Student: The target is an RNA-binding protein from the FCB group of bacteria, possibly just one domain of it: MRNSERKPEPEQINKILSKIVSSKALKKGIINVRIEDLWKKVMGENVGKYTQKVEYKNSTLYVYLSSSVLRSELSYGTDKIISLLNSEIGENTISKIIFT

The starting nanobody is: DVQLVESGGGSVQAGGSLRLSCAASGKTFRILSMGWFRQAPGKEREGVAAGRTYSGSTYYADSVKGRFTVSLDNAENTVYLQMNSLKPEDTALYYCAAATKFPLDALDPKDYDYWGQGTQVTVSS

Computed backbone of the complex, before any changes:
């Protein structure tokens, strides 16, 4: 019967989800839903209010913001933000962020 | 996840100077902003000075501009407040704070999720 040896740990669950998400067209749709939630989790509700859309394509995160002041401020911190997001994923999934 | 330890408070005469320090430990890579807040007896906690870790941008309350300087040492996860030309109205309990979510207003205490114990600054005339 399935028992303790089949019980996934938190880190193992993240790796399994990443592996499942990495297949083809299903990957694209699931990544976009999960990546927007991840963005809001990491950056907070205040940034979330000004976030119109988040898209992931080819290792690049596209973040659509309704505030030009916020866009300008966050552009100075792209390397830090990439680091925070990848830390939450547990992998180096994002290599670039474009604010539009 | 983040711990903050302030130091440097004390008593000085009006016109004097003090330098506050605040060292962060723990998951410091998550910190997006660090700042100084103060609360005088019977008053609301107010933002004094803050800096964003990723840009180095600094922000000051109008009442302290030109007299106080905030600086960040990202390598040591430490924020400093140099307070010059101190006035009796600067008397307050000074808190260090850190935000792990982006603080839209760098001087709004509601945007900060980690706080130090506070250090007293007393300025006598």
């Amino acid at each position: 019967m399935r028992n303790s040896e089949r019980k996934p740990e938190p880190e193992q669950i993240n790796k399994i989800l990443s592996k499942i998400v990495s297949s083809k067209a299903l990957k694209k749709g699931i990544i976009n839903v999960r990546i927007e939630d991840l963005w809001k989790k990491v950056m907070g509700e205040n940034v979330g209010k000004y976030t119109q859309k988040v898209e992931y394509k080819n290792s690049t995160l596209y973040v659509y913001l309704s505030s030009s002041v916020l866009r300008s401020e966050l552009s100075y911190g792209t390397d830090k933000i990439i680091s925070l997001l990848n830390s939450e994923i547990g992998e180096n999934t994002i290599s670039k962020i474009i604010f539009t | 996840d983040v711990q903050l330890v302030e130091s440097g408070g004390g008593s000085v005469q009006a016109g004097g100077s003090l330098r506050l320090s605040c060292a962060a430990s723990g998951k410091t890579f998550r910190i997006l902003s660090m700042g100084w807040f103060r609360q005088a007896p019977g008053k609301e906690r107010e933002g004094v000075a803050a800096g964003r870790t990723y840009s180095g941008s600094t922000y000051y309350a109008d009442s302290v501009k030109g007299r106080f300087t905030v600086s960040l040492d990202n390598a040591e996860n430490t924020v400093y407040l140099q307070m010059n030309s101190l006035k009796p109205e600067d008397t307050a309990l000074y808190y260090c704070a850190a935000a792990t979510k982006f603080p839209l207003d760098a001087l709004d205490p509601k945007d900060y999720d980690y706080w130090g114990q506070g250090t007293q600054v007393t300025v006598s005339s």

Where do they meet?

Tutor: On a mostly helical surface. One stretch of the target runs from K41 to V47, with G44 in a loop, and another from V69 to E88. At the start, the binder's CDR1 lies near target K80, L84 and E88, its CDR2 near E73 and Y76, and its CDR3 near M43, N46 and L74. Numbering is sequential along each chain, not by an antibody scheme. Every structure and outcome here is a computed prediction, not a laboratory measurement.

Student: The first round makes the binder mutation L32→V, in CDR1. What happens?

Tutor: It comes out ahead in the prediction and becomes the running best. Leucine rests against target L84, whereas the shorter valine only grazes K80 and L84. Binder F102 also gains contact with target M43, so the smaller side chain may let CDR3 settle better.

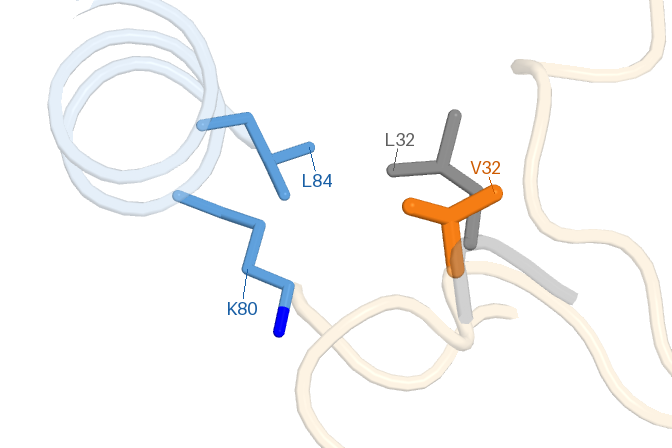
Binder L32→V beside target K80 and L84, with the old side chain gray, the new one orange and target residues blue. In every panel, a dashed line is a polar contact in that particular model; only those that persist from model to model count as bonds in the text.

Student: Keeping V32, what about P103→F in CDR3?

Tutor: That comes out far ahead and is carried forward. Proline has no consistent target contact, but phenylalanine leans on target N46, and binder L104 now reaches target V69. The gain may come from the ring itself or from freeing the backbone of proline's constraint.

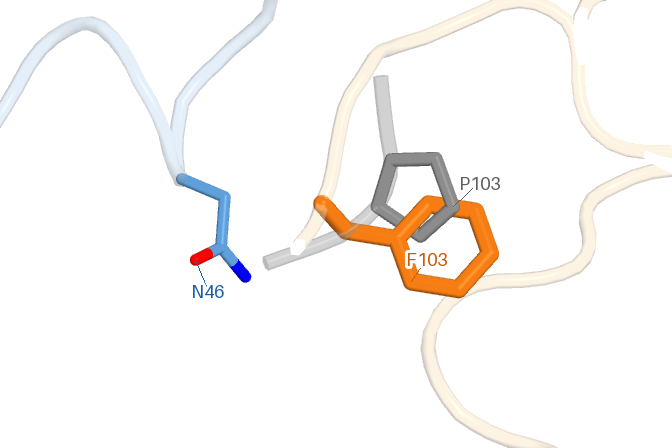
Binder P103→F with target N46.

Student: Next is S57→R/D111→H, in CDR2 and CDR3.

Tutor: The prediction puts the pair ahead, and both join the running best. Unlike serine, the long arginine lies against target Y76. Histidine keeps the aspartate's hydrogen bond to target N46. Binder R30 regains a salt bridge to target E88 seen in the starting design, while F103 eases away from N46. Neither mutation can be credited alone.

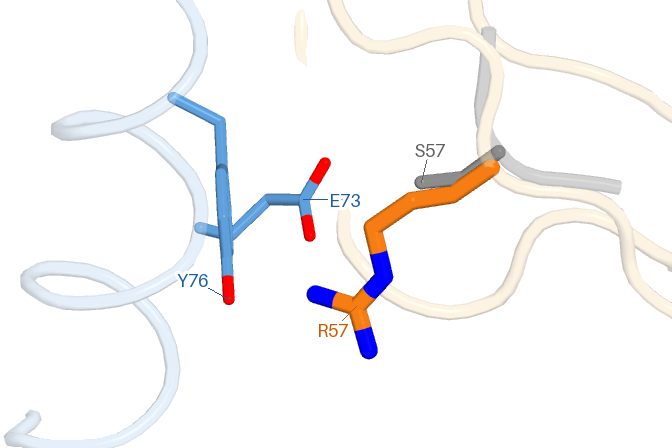
Binder S57→R with target E73 and Y76.

Student: And V32→I/L104→F on top of that?

Tutor: It falls far behind, so the running best stands. Isoleucine skims target K80 and L84 just as valine does. L104 sits against target V69, L70 and E73; phenylalanine keeps the first two but trades E73 for Y50. The ring may fit poorly, though either mutation could be responsible.

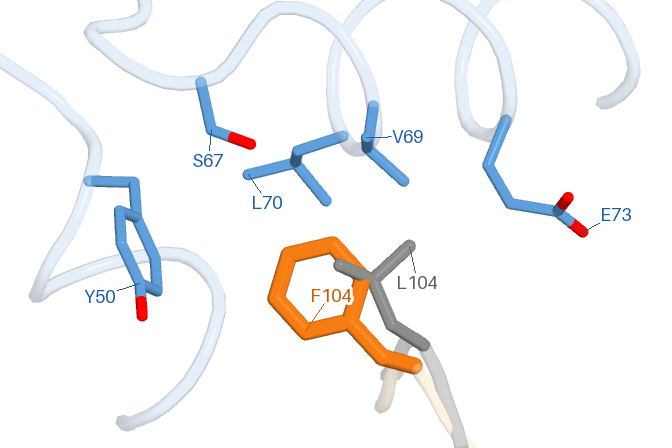
Binder L104→F among target Y50, S67, V69, L70 and E73.

Student: How does F29→V/F103→L fare?

Tutor: Far behind, with no reliable placement of the binder. In the running best, F29 in CDR1 covers target L84 and hydrogen-bonds to K80 through its backbone, while F103 only brushes N46. Both rings give way to smaller side chains, but there are no trustworthy new contacts to show which loss matters.

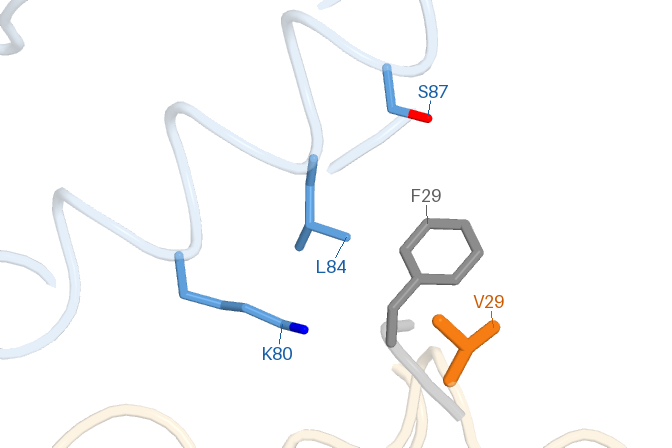
Binder F29→V near target K80, L84 and S87.

Student: What does F102→V do by itself in CDR3?

Tutor: The design drops far behind. Phenylalanine nestles among target M43, L74 and I81, a hydrophobic patch spanning both stretches. Valine touches M43 and V47 and makes a backbone hydrogen bond with M43, but misses L74 and I81. Binder L104 also loses target V69 and E73. Valine is probably too short to fill the space, and new contacts from binder F29 and Y59 do not compensate.

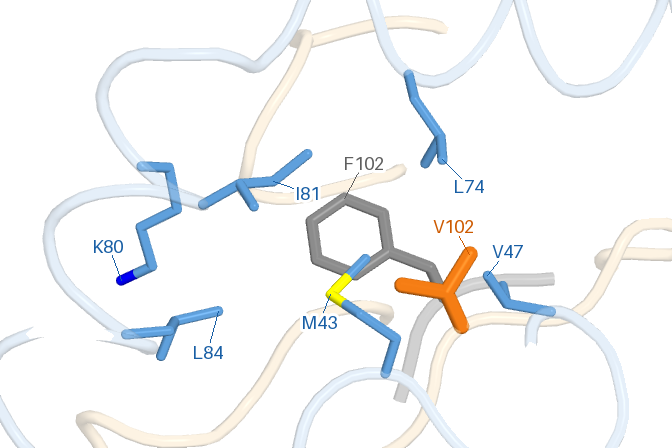
Binder F102→V with target M43, V47, L74 and I81.

Student: What about S55→A/F102→L, in CDR2 and CDR3?

Tutor: This also comes out far behind. Alanine rests on target Y76 as serine does, but leucine retains only L74 from the hydrophobic patch. Binder Y54 loses its hydrogen bond to target E73, while Y59 gains one. An underfilled patch would agree with the valine result, although S55→A may contribute.

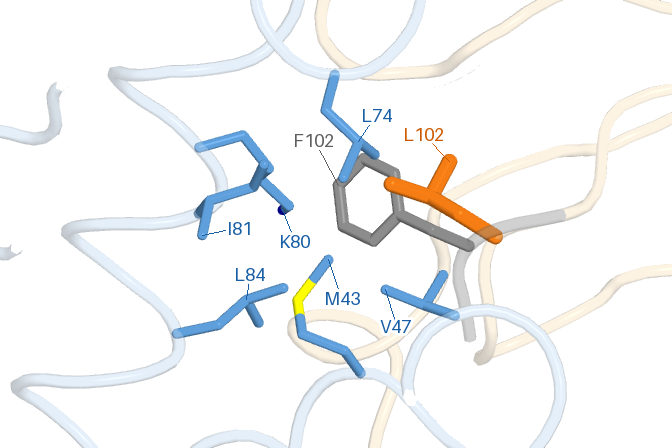
Binder F102→L with target M43, L74 and I81.

Student: The next round is Y54→W/L104→V.

Tutor: In the prediction it trails by a wide margin. Tryptophan preserves the CDR2 tyrosine's contacts with target Y76, G77 and K80, but lacks the hydroxyl and loses the bond to E73. Valine keeps L70 and gives up V69 and E73. Its backbone hydrogen-bonds to target N46, while binder H111 stops doing so. Both positions lose something, so the cause is unresolved.

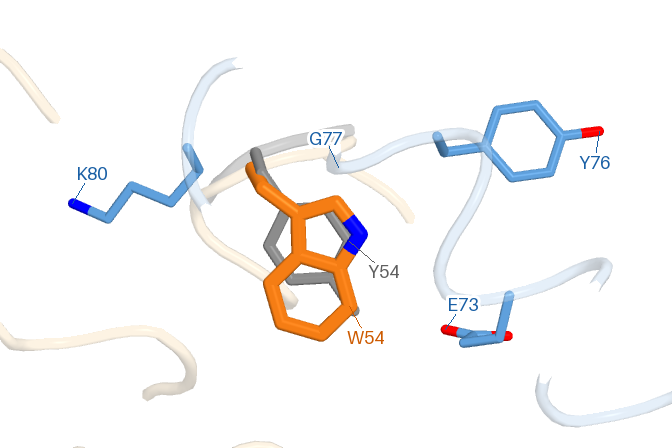
Binder Y54→W with target E73, Y76, G77 and K80.

Student: And R57→K/L104→P?

Tutor: Far behind the running best. Lysine swaps arginine's contact with target Y76 for a salt bridge to E73. Proline abandons V69, L70 and E73 and merely grazes N46. The new charge pair plausibly cannot repay that lost packing, but the effects are not separated.

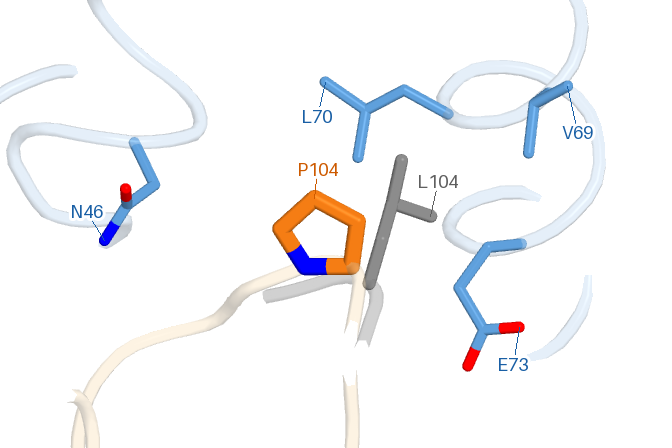
Binder L104→P with target N46, V69, L70 and E73.

Student: What happens with R30→K in CDR1?

Tutor: It comes out about level, and R30 stays. Arginine's salt bridge to target E88 disappears, and lysine just brushes L84. That bridge seems to add little, at least when the positive charge remains.

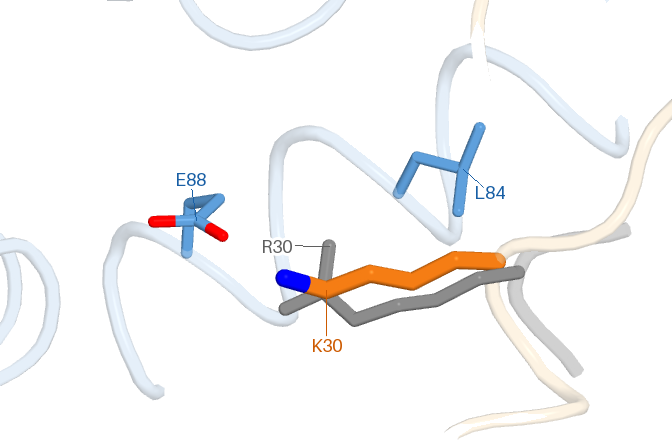
Binder R30→K near target L84 and E88.

Student: Then Y54→T/F102→H?

Tutor: It lands far behind, and the prediction cannot settle on a binding position. Threonine removes the ring lying along target Y76, G77 and K80, and histidine brings polarity where phenylalanine meets M43, L74 and I81. Either could disturb the fit.

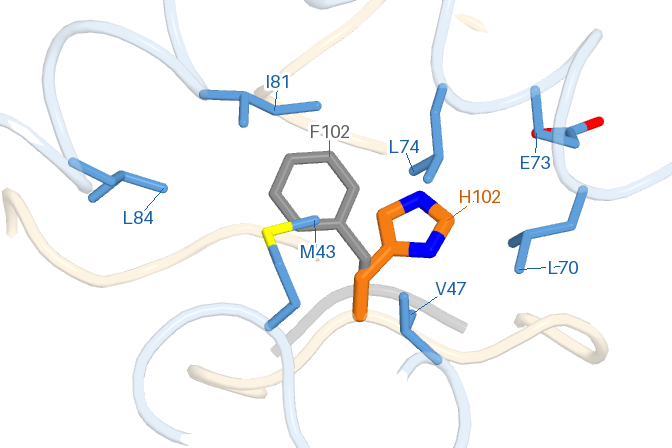
Binder F102→H with target M43, L74 and I81.

Student: How does Y54→H do alone?

Tutor: It too comes out far behind. Histidine still touches target G77 and K80, but loses Y76 and bonds to the backbone of E73 in place of tyrosine's bond. Added contacts from binder F29 and I31 do not rescue it. This suggests that tyrosine's larger ring and the reach of its hydroxyl suit this helix.

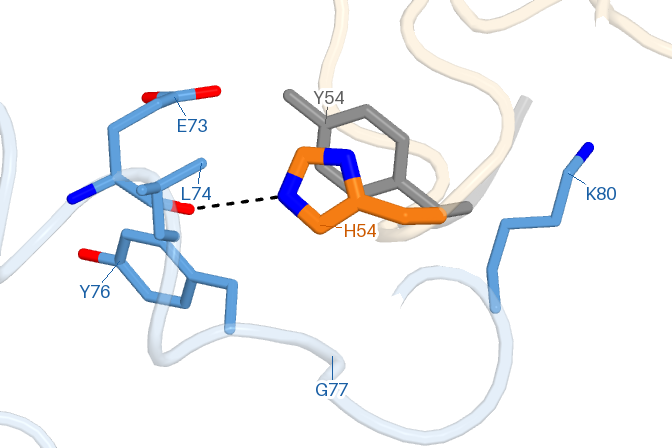
Binder Y54→H with target E73, Y76, G77 and K80.

Student: And its neighbor, S55→D?

Tutor: The prediction places it behind, though less severely. Serine sits against target Y76, while aspartate hardly reaches it, and binder Y54 loses its hydrogen bond to E73. A negative charge may be unwelcome near that acidic target residue.

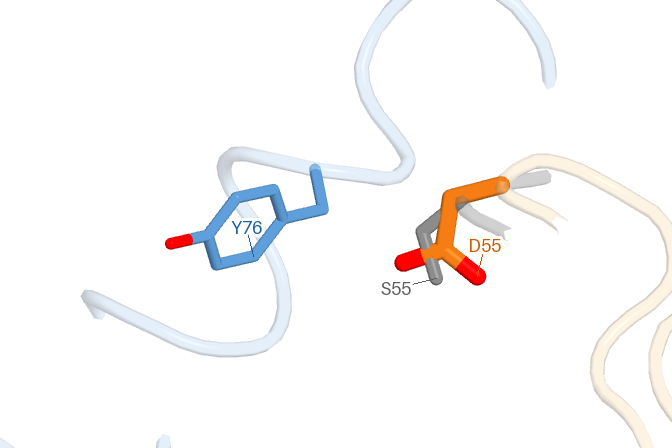
Binder S55→D beside target Y76.

Student: What about R30→S/Y54→R?

Tutor: That pair finishes far behind, without a dependable model of the complex. Serine cannot form R30's salt bridge to target E88, and arginine replaces Y54's ring with a flexible positive chain near target K80. The single mutations make position 54 the likelier cause, but that is an inference.

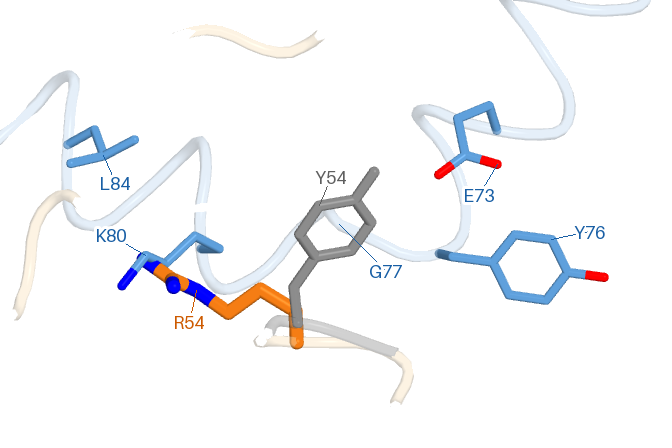
Binder Y54→R, laid onto the earlier design's pose, with target E73, Y76, G77 and K80.

Student: How about T100→V/F102→W, both in CDR3?

Tutor: They come out far behind. Valine skims target V42 as threonine does. Tryptophan keeps M43, L74 and I81, adds G77, K80 and L84, and makes a backbone hydrogen bond with M43. However, binder K101 loses its hold on target K41 and M43, and R30 loses its salt bridge. The bulkier ring may displace its neighbors, though T100→V could also matter. Touching more of the target does not guarantee a better design.

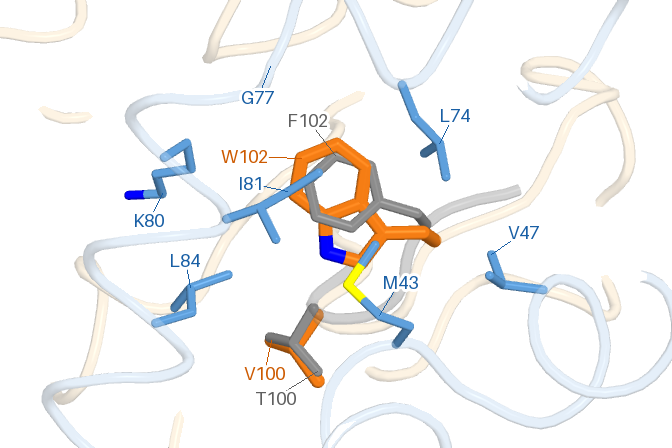
Binder F102→W and T100→V with target M43, L74, G77, K80, I81 and L84.

Student: And F29→Y/H111→K?

Tutor: Roughly even in the prediction, so the running best is unchanged. Tyrosine keeps the backbone hydrogen bond to target K80 but loses L84. Lysine touches target N46 without histidine's hydrogen bond, and R30's bridge to E88 lapses. These contacts do not explain why the losses cost so little.

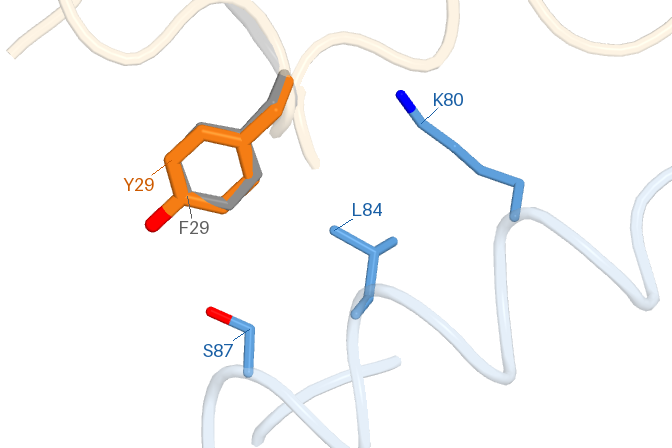
Binder F29→Y near target K80, L84 and S87.

Student: Which design is best overall?

Tutor: The one with L32→V/S57→R/P103→F/D111→H. It comes out far ahead of the start, with a confidently predicted interface: DVQLVESGGGSVQAGGSLRLSCAASGKTFRIVSMGWFRQAPGKEREGVAAGRTYSGRTYYADSVKGRFTVSLDNAENTVYLQMNSLKPEDTALYYCAAATKFFLDALDPKHYDYWGQGTQVTVSS

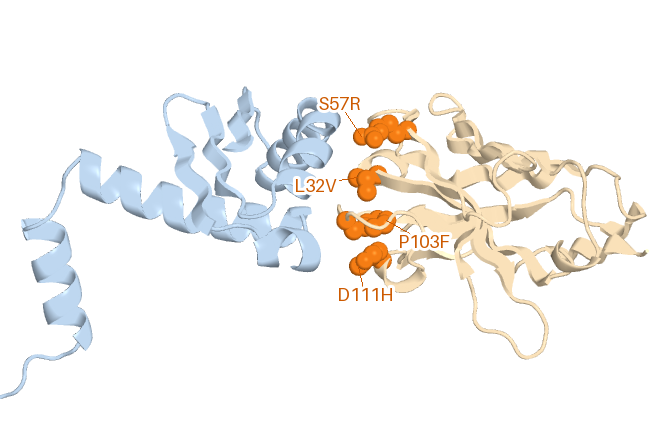
The final complex, with the target pale blue, the binder pale orange and side chains that differ from the start as orange spheres.

Student: So what does this target want from a binder?

Tutor: The predictions favor phenylalanine at binder 102, against target M43, L74 and I81, and tyrosine at 54, lying along Y76, G77 and K80 and bonding to E73. Leucine at 104 appears to suit V69, L70 and E73, although its replacements all come with other mutations. Around these, the best design has R52 pairing with target E73, K101 bonding to the backbone of K41, and R57 and a small, neutral S55 against Y76.

They also favor valine over leucine at binder 32 and phenylalanine over proline at 103. Positions 29, 30 and 111 seem more tolerant, at least of an aromatic swap at 29 and lysine at the other two. They argue against shrinking 102, putting histidine at 54 or aspartate at 55, and, less directly, against any other departure from F102, Y54 or L104.